# Fitting a nanobody to an ArsR-family regulator

The target was an ArsR-family transcriptional regulator from Pseudomonadota: MTPATHGPTPSEMDGLFAALGDSTRRGVFFALMEKEQSIGELAQPLGITLSGLGQHIRVLEAARLVRTRKVGRERRCAIDPDGLERLETFARLQRTLWRSRFDALRRVVEE

The starting binder was a nanobody: EVQLVESGGGLVQAGGSLRLSCVASGITFGSLLMAWYRQPPGNERDWVATILIGFINYADSVKGRFTVSRDNAKNTLYLQMNSLEPEDTATYYCWDNYNGIWGQGTLVTVSS

Co-folded model of the target and the binder:
């Protein structure tokens, strides 16, 4: 997928930060960064119920940080690469803007 | 090939402390999620504690008494067990999410 030339909208950023602002959802997210796996495989080692994990997965999926698909009787979960790219794009764009303002100020001072 | 080897078990009096170690041997690579489980005599294996980046969780029965930690340079997972009770008597296992493997276990016996 081609990197976006524009950052996430304010609403998209709200969703991303809300999704990752919970320690359990970060645990789910980082566990899925290791490998794709089913909800059943994740719940016990995270110390949470299947129902609670399902709710966390819905939030992560709505933020497009994870994807799910049904394979037989299992719901398999994986990282959504789009979510990581949106976070990277935001950070990159903000750093670029900050640097350009700093460089412009430097030129004024050096006159 | 990765193998997990637990050590540090033994006999300890109630109120005592032990530190368990789990060393991954073979090819060194990081797992973000590792866990401790225990199997009391005659019972099923129960989850005890989990550690990964940004997340640590404990079973209610051990919260405040047990601390899981990891030394990535030594490829070693630790379980510090304080204020041990006879109910903590079990074989303790470490588990690695990435490889889906278990160690052989280390026996902890807590006497009253």
């Amino acid at each position: 997928m081609t990197p976006a030339t524009h950052g996430p909208t304010p609403s998209e950023m709200d969703g991303l930060f809300a999704a990752l602002g919970d320690s359990t959802r970060r645990g789910v997210f980082f566990a899925l960064m290791e490998k794709e796996q089913s909800i059943g495989e994740l719940a016990q080692p995270l110390g949470i119920t299947l129902s609670g994990l399902g709710q966390h997965i819905r939030v992560l999926e709505a933020a497009r940080l994870v994807r799910t698909r049904k394979v037989g009787r299992e719901r398999r979960c994986a990282i959504d690469p789009d979510g990581l790219e949106r976070l990277e794009t935001f950070a990159r764009l903000q750093r670029t803007l900050w640097r350009s303002r700093f460089d412009a100020l430097r030129r004024v001072v050096e006159e | 090939e990765v193998q997990l080897v637990e050590s540090g078990g033994g006999l300890v009096q109630a109120g005592g402390s032990l530190r368990l170690s789990c060393v991954a041997s073979g090819i060194t690579f990081g797992s973000l999620l590792m866990a401790w489980y225990r199997q009391p005599p005659g019972n099923e294996r129960d989850w005890v504690a989990t550690i990964l980046i940004g997340f640590i969780n404990y079973a209610d029965s051990v919260k405040g008494r047990f601390t899981v930690s990891r030394d990535n340079a030594k490829n070693t997972l630790y379980l510090q067990m304080n204020s041990l009770e006879p109910e903590d008597t079990a074989t303790y296992y470490c588990w690695d999410n990435y490889n889906g493997i278990w160690g052989q276990g280390t026996l902890v016996t807590v006497s009253s």

The target site comprised helical residues S23, T24, G27, F30, A31, M33, E34, L42, Q44, P45 and L46, with loop residues K35, Q37, G47 and I48. Nanobody numbering is sequential along the chain.

All structures and binding changes were predicted by computer, not measured. Each candidate carried substitutions in the parent sequence, the best binder up to that point.

## 1. S31T, I53Y, F55I

Binder S31 in CDR1 grazed target E34. In CDR2, I53 rested on target F30, and F55 covered target S23, T24, G27 and L46. With these substitutions, the binder was predicted to fall far below the parent. No reliable pose emerged. Losing the flat ring at 55 may have mattered, but the three effects were inseparable.

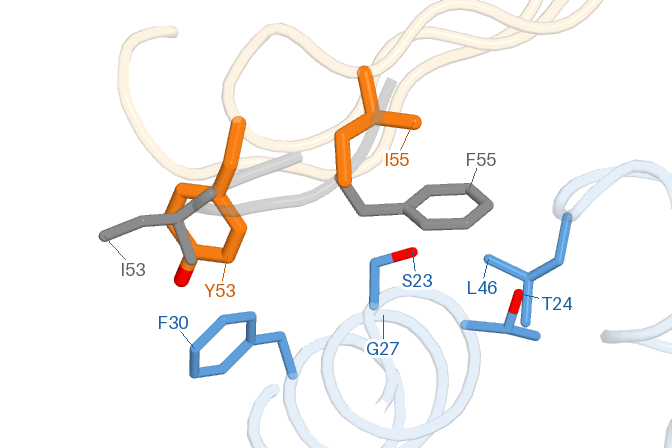
F55I and I53Y near target S23, T24, G27, F30 and L46, with old side chains gray, new ones orange and target residues blue. These views use one predicted model apiece and draw its polar contacts as dashes; the description keeps to bonds found in a majority of the models.

## 2. S31N, G54S, Y98S

Binder S31 brushed target E34, G54 in CDR2 brushed target S23 and R26, and Y98 in CDR3 leaned on E34. Introducing these substitutions decreased predicted affinity. N31 and S54 made only glancing contacts, while S98 touched E34 and added a backbone hydrogen bond. Binder D96 now lay near E34, suggesting repulsion between the acids.

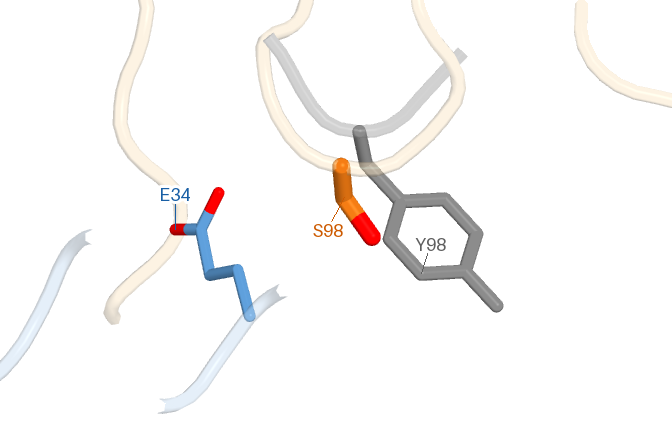
Y98S beside target E34.

## 3. Y98V

Binder Y98 lay against target E34. The Y98V candidate was a comparable predicted hit to the parent, which was retained. Valine kept the contact, so the ring seemed dispensable.

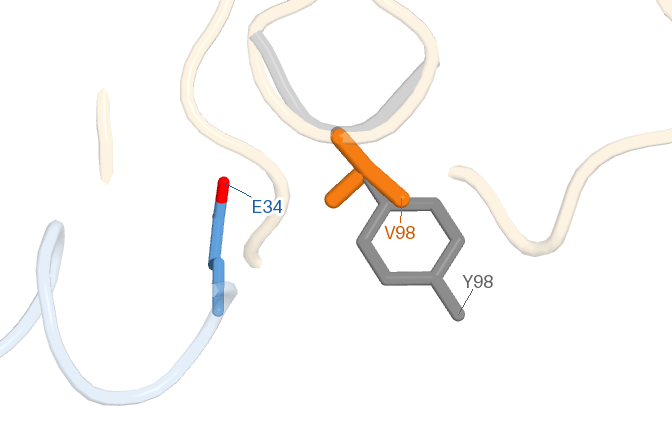
Y98V beside target E34.

## 4. L32W, F55S, N97D

Binder L32 in CDR1 touched target E34 and hydrogen-bonded to it through the backbone. F55 covered the target patch around G27, and N97 in CDR3 bonded to target E34 and K35. The binder bearing these substitutions greatly underperformed the parent in prediction. Its placement was uncertain. An acid facing E34, a lost ring or tryptophan's bulk could each have contributed.

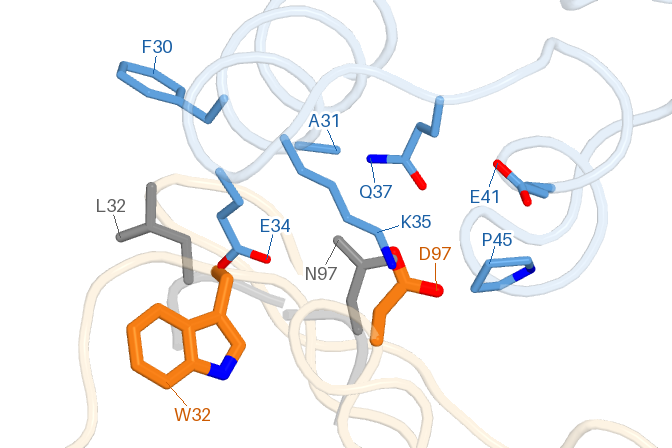
N97D and L32W, overlaid on the parent's pose, near target F30, A31, E34, K35, Q37 and P45.

## 5. L33N, G54T, N97Y

Binder L33 in CDR1 contacted target A31 and made a backbone hydrogen bond to E34. G54 skimmed target S23 and R26, while N97 bonded to E34 and K35. In simulations, this variant was predicted to bind far less favorably than the parent. No convincing complex formed, perhaps because both a nonpolar contact and a compact hydrogen-bonding group were replaced.

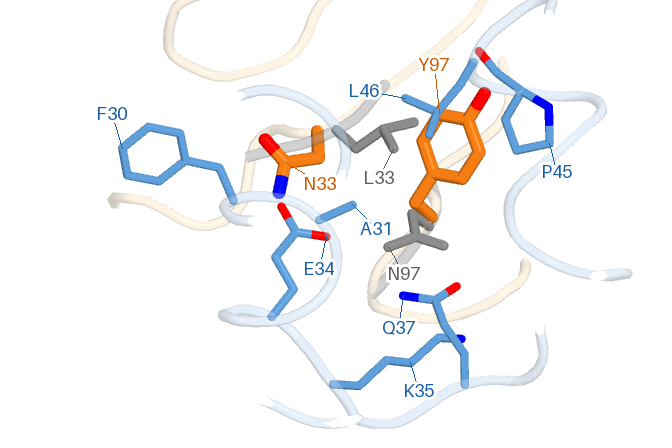
N97Y and L33N, overlaid on the parent's pose, near target F30, A31, E34, K35, P45 and L46.

## 6. N97A

Binder N97 hydrogen-bonded to target E34 through its side chain and to K35 through its backbone. With N97A in place, the modelled binder was much weaker than the parent and lacked a dependable pose. Alanine has no side-chain donor, so the amide's bond to E34 was probably an anchor.

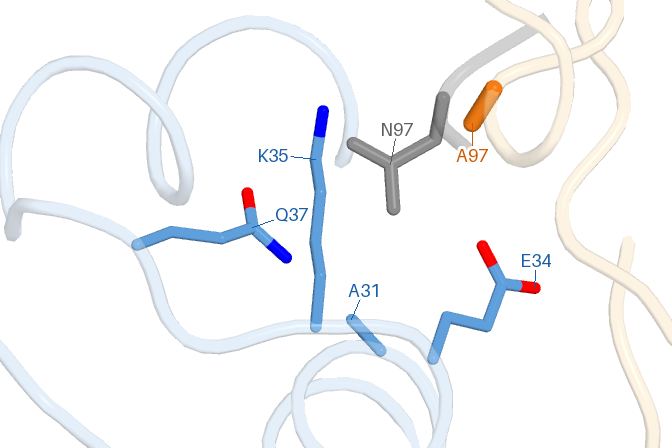
N97A near target A31, E34, K35 and Q37.

## 7. T50D

Binder T50 in CDR2 touched target P45 and hydrogen-bonded to its backbone. Introducing T50D sharply decreased predicted affinity, leaving the pose unresolved. Proline's backbone offers only an acceptor, its carbonyl, which suits a hydroxyl but presumably not a carboxylate.

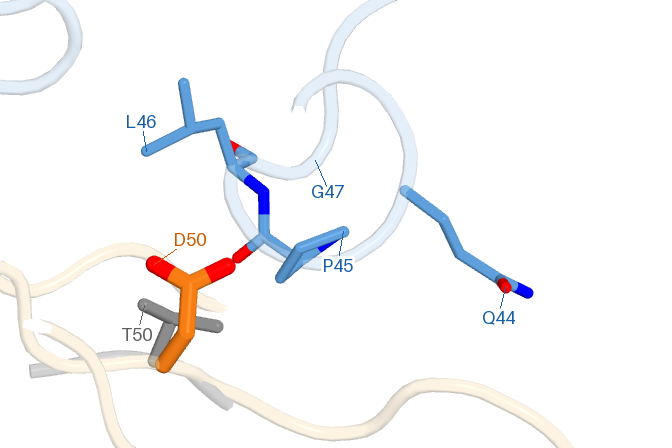
T50D, overlaid on the parent's pose, near target Q44, P45, L46 and G47.

## 8. L33H

Binder L33 sat against target A31, with its backbone bonded to E34. The L33H candidate was a far weaker predicted hit than the parent. It could not be placed confidently. A polar imidazole likely suited these nonpolar surroundings poorly.

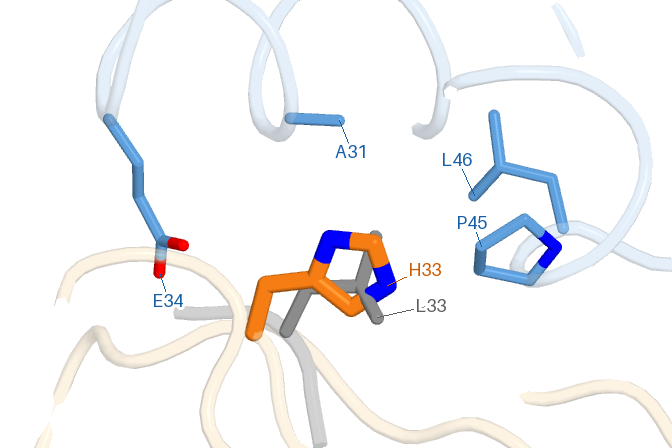
L33H near target A31, E34, P45 and L46.

## 9. L52V, I53V, F55Y

In CDR2, binder L52 touched target G27 and F30, I53 touched F30, and F55 spanned target S23, T24, G27 and L46. The binder bearing these substitutions was predicted to perform like the parent, which stayed. Those contacts persisted, Y55 hydrogen-bonded to the L46 backbone, and binder L33 reached L46. The contacts did not explain why no gain followed.

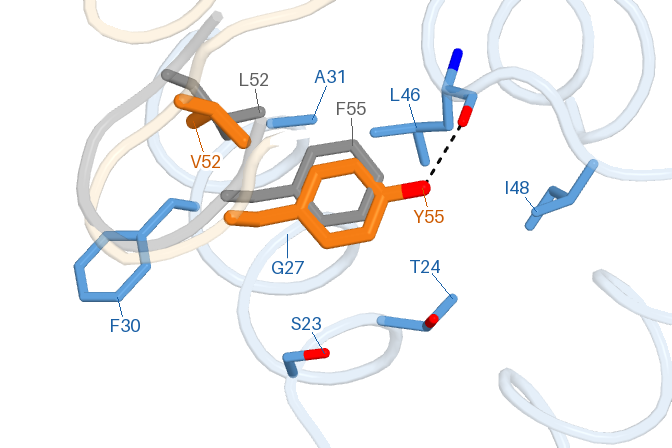
F55Y and L52V near target S23, T24, G27, F30, A31 and L46.

## 10. L32N

Binder L32 met target E34 through packing and a backbone hydrogen bond. In simulations, the L32N variant was predicted to bind about as favorably as the parent, and it was not adopted. Asparagine only grazed E34, suggesting that the original contacts contributed little.

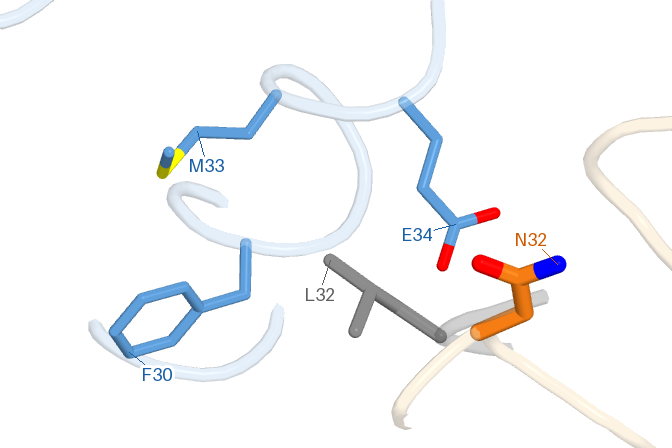
L32N near target F30, M33 and E34.

## 11. T50S, I53L, Y98W

Binder T50 bonded to target P45, I53 contacted target F30, and Y98 contacted target E34. With these substitutions, the binder was predicted to trail the parent badly. No trustworthy pose was found. Each substitution kept its chemical class, so shape may have mattered, though none could be singled out.

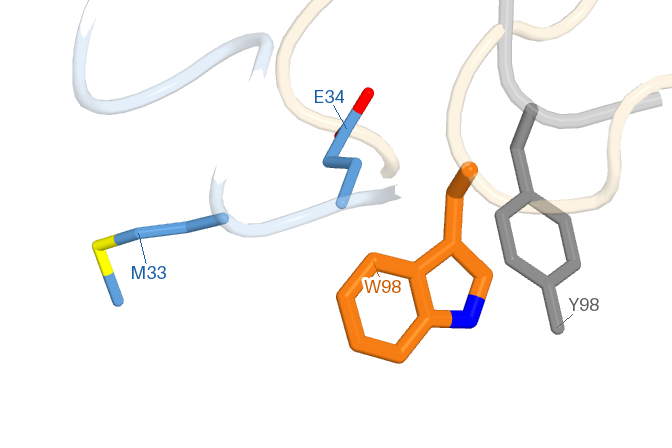
Y98W near target M33 and E34.

## 12. W95Q

Binder W95 in CDR3 lay against target P45. Introducing W95Q decreased predicted affinity and left the pose in doubt. Aromatic faces pack well on proline rings, and flexible, polar glutamine probably could not fill that role.

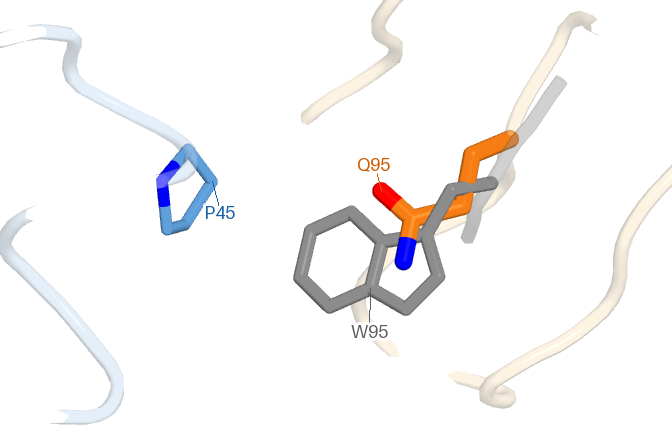
W95Q beside target P45.

## 13. L33F

Binder L33 contacted target A31 and held a backbone bond to E34. The L33F candidate was a stronger predicted hit and became the parent. Phenylalanine kept both contacts and reached target P45 and L46, while binder Y98 gained a backbone bond to E34. Given histidine's result, the ring apparently helped by being both larger than leucine and nonpolar.

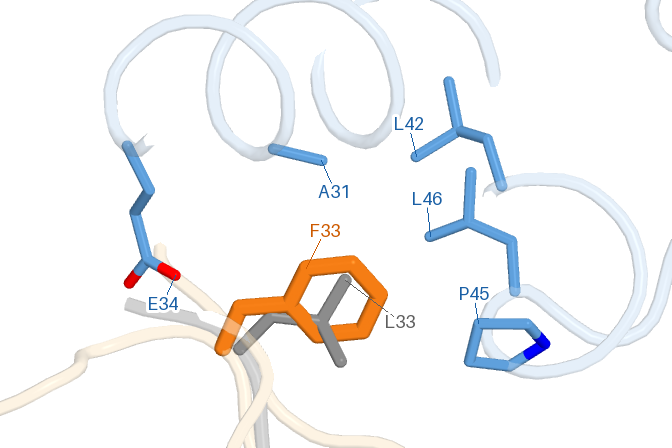
L33F near target A31, E34, L42, P45 and L46.

## 14. N57H, N97H, Y98K

Binder N57 in CDR2 bonded to the backbone of target L46 and G47. N97 bonded to target E34 and K35, and Y98 packed against and bonded to E34. The binder bearing these substitutions underperformed the L33F parent in prediction. H57 lost the G47 bond, and K98 kept only its backbone bond. H97 retained its bonds and added contacts, including target A31 and Q37. The losses may have outweighed those additions, but no substitution was isolated.

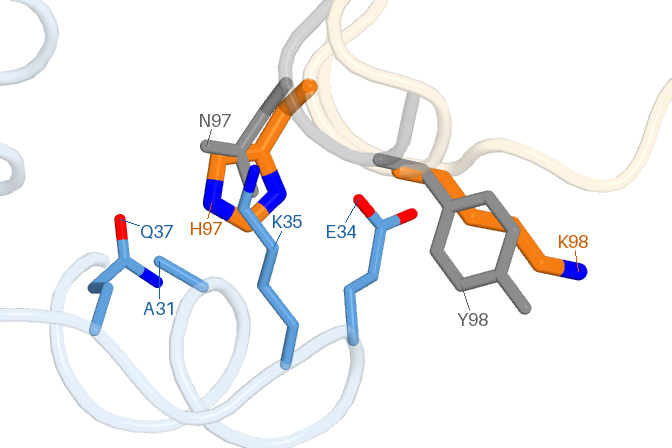
N97H and Y98K near target A31, E34, K35 and Q37.

## 15. L52V, I53V, Y98K

Binder L52 touched target G27 and F30, I53 touched F30, and Y98 packed against and bonded to target E34. In simulations, this variant was predicted to bind more favorably than the parent, which it replaced. The valines preserved their contacts, and K98 touched E34 without the backbone bond. Binder Y37, in the framework, gained packing and a hydrogen bond with target Q44, and binder T50 reached target L46. Slight reseating or lysine's positive charge near E34 may have helped, but credit belonged to the set.

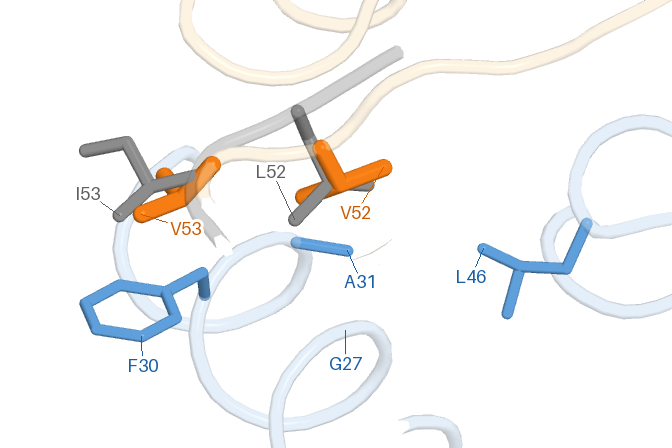
L52V and I53V near target G27, F30, A31 and L46.

## 16. F55W

Binder F55 now contacted target T24, G27 and L46. With F55W in place, the binder was predicted to outbind the parent, and the substitution was kept. Tryptophan also reached target S23. Binder V52 gained target A31 and K98 regained the backbone bond to E34, although T50 lost L46. The broader ring probably covered more of the helix surface that glycine leaves open.

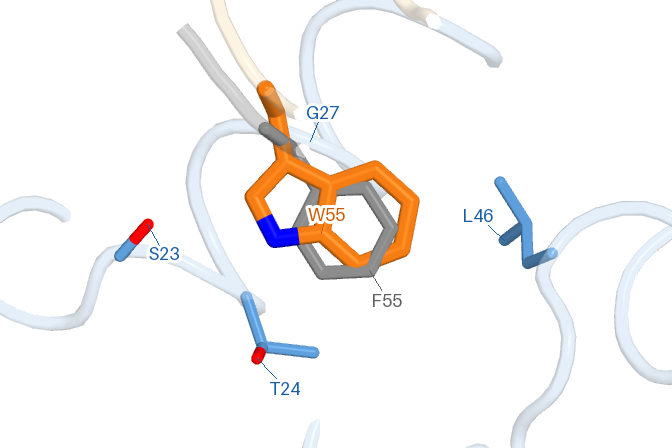
F55W near target S23, T24, G27 and L46.

## The resulting design

The best design carried L33F, L52V, I53V, F55W and Y98K: EVQLVESGGGLVQAGGSLRLSCVASGITFGSLFMAWYRQPPGNERDWVATIVVGWINYADSVKGRFTVSRDNAKNTLYLQMNSLEPEDTATYYCWDNKNGIWGQGTLVTVSS

Its predicted binding far exceeded the starting nanobody's, with moderate confidence in the interface.

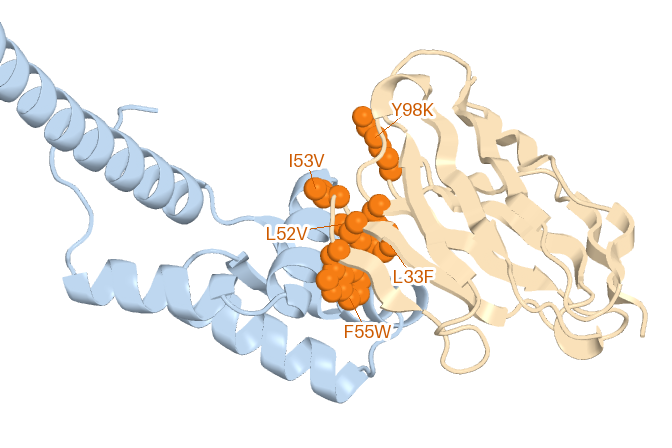
The whole final complex, with the target pale blue, the binder pale orange and the changed side chains as orange spheres.

## What this target wants

The predictions favored aromatic side chains at three binder positions: phenylalanine at 33 against target A31, P45 and L46, tryptophan at 55 over target G27 and its neighbors, and tryptophan at 95 on target P45. They also favored keeping binder T50's hydroxyl at the P45 backbone and N97's amide at target E34. Framework W47 and CDR2 N57 supplied further bonds to the target backbone, though neither was tested alone.

Valines sufficed at binder 52 and 53 beside target F30, and positions 32 and 98 tolerated some change. The predictions argued against polar residues at binder 33 or 95, an acid at 50, removing the donor at 97 and, more tentatively, bringing acids near target E34.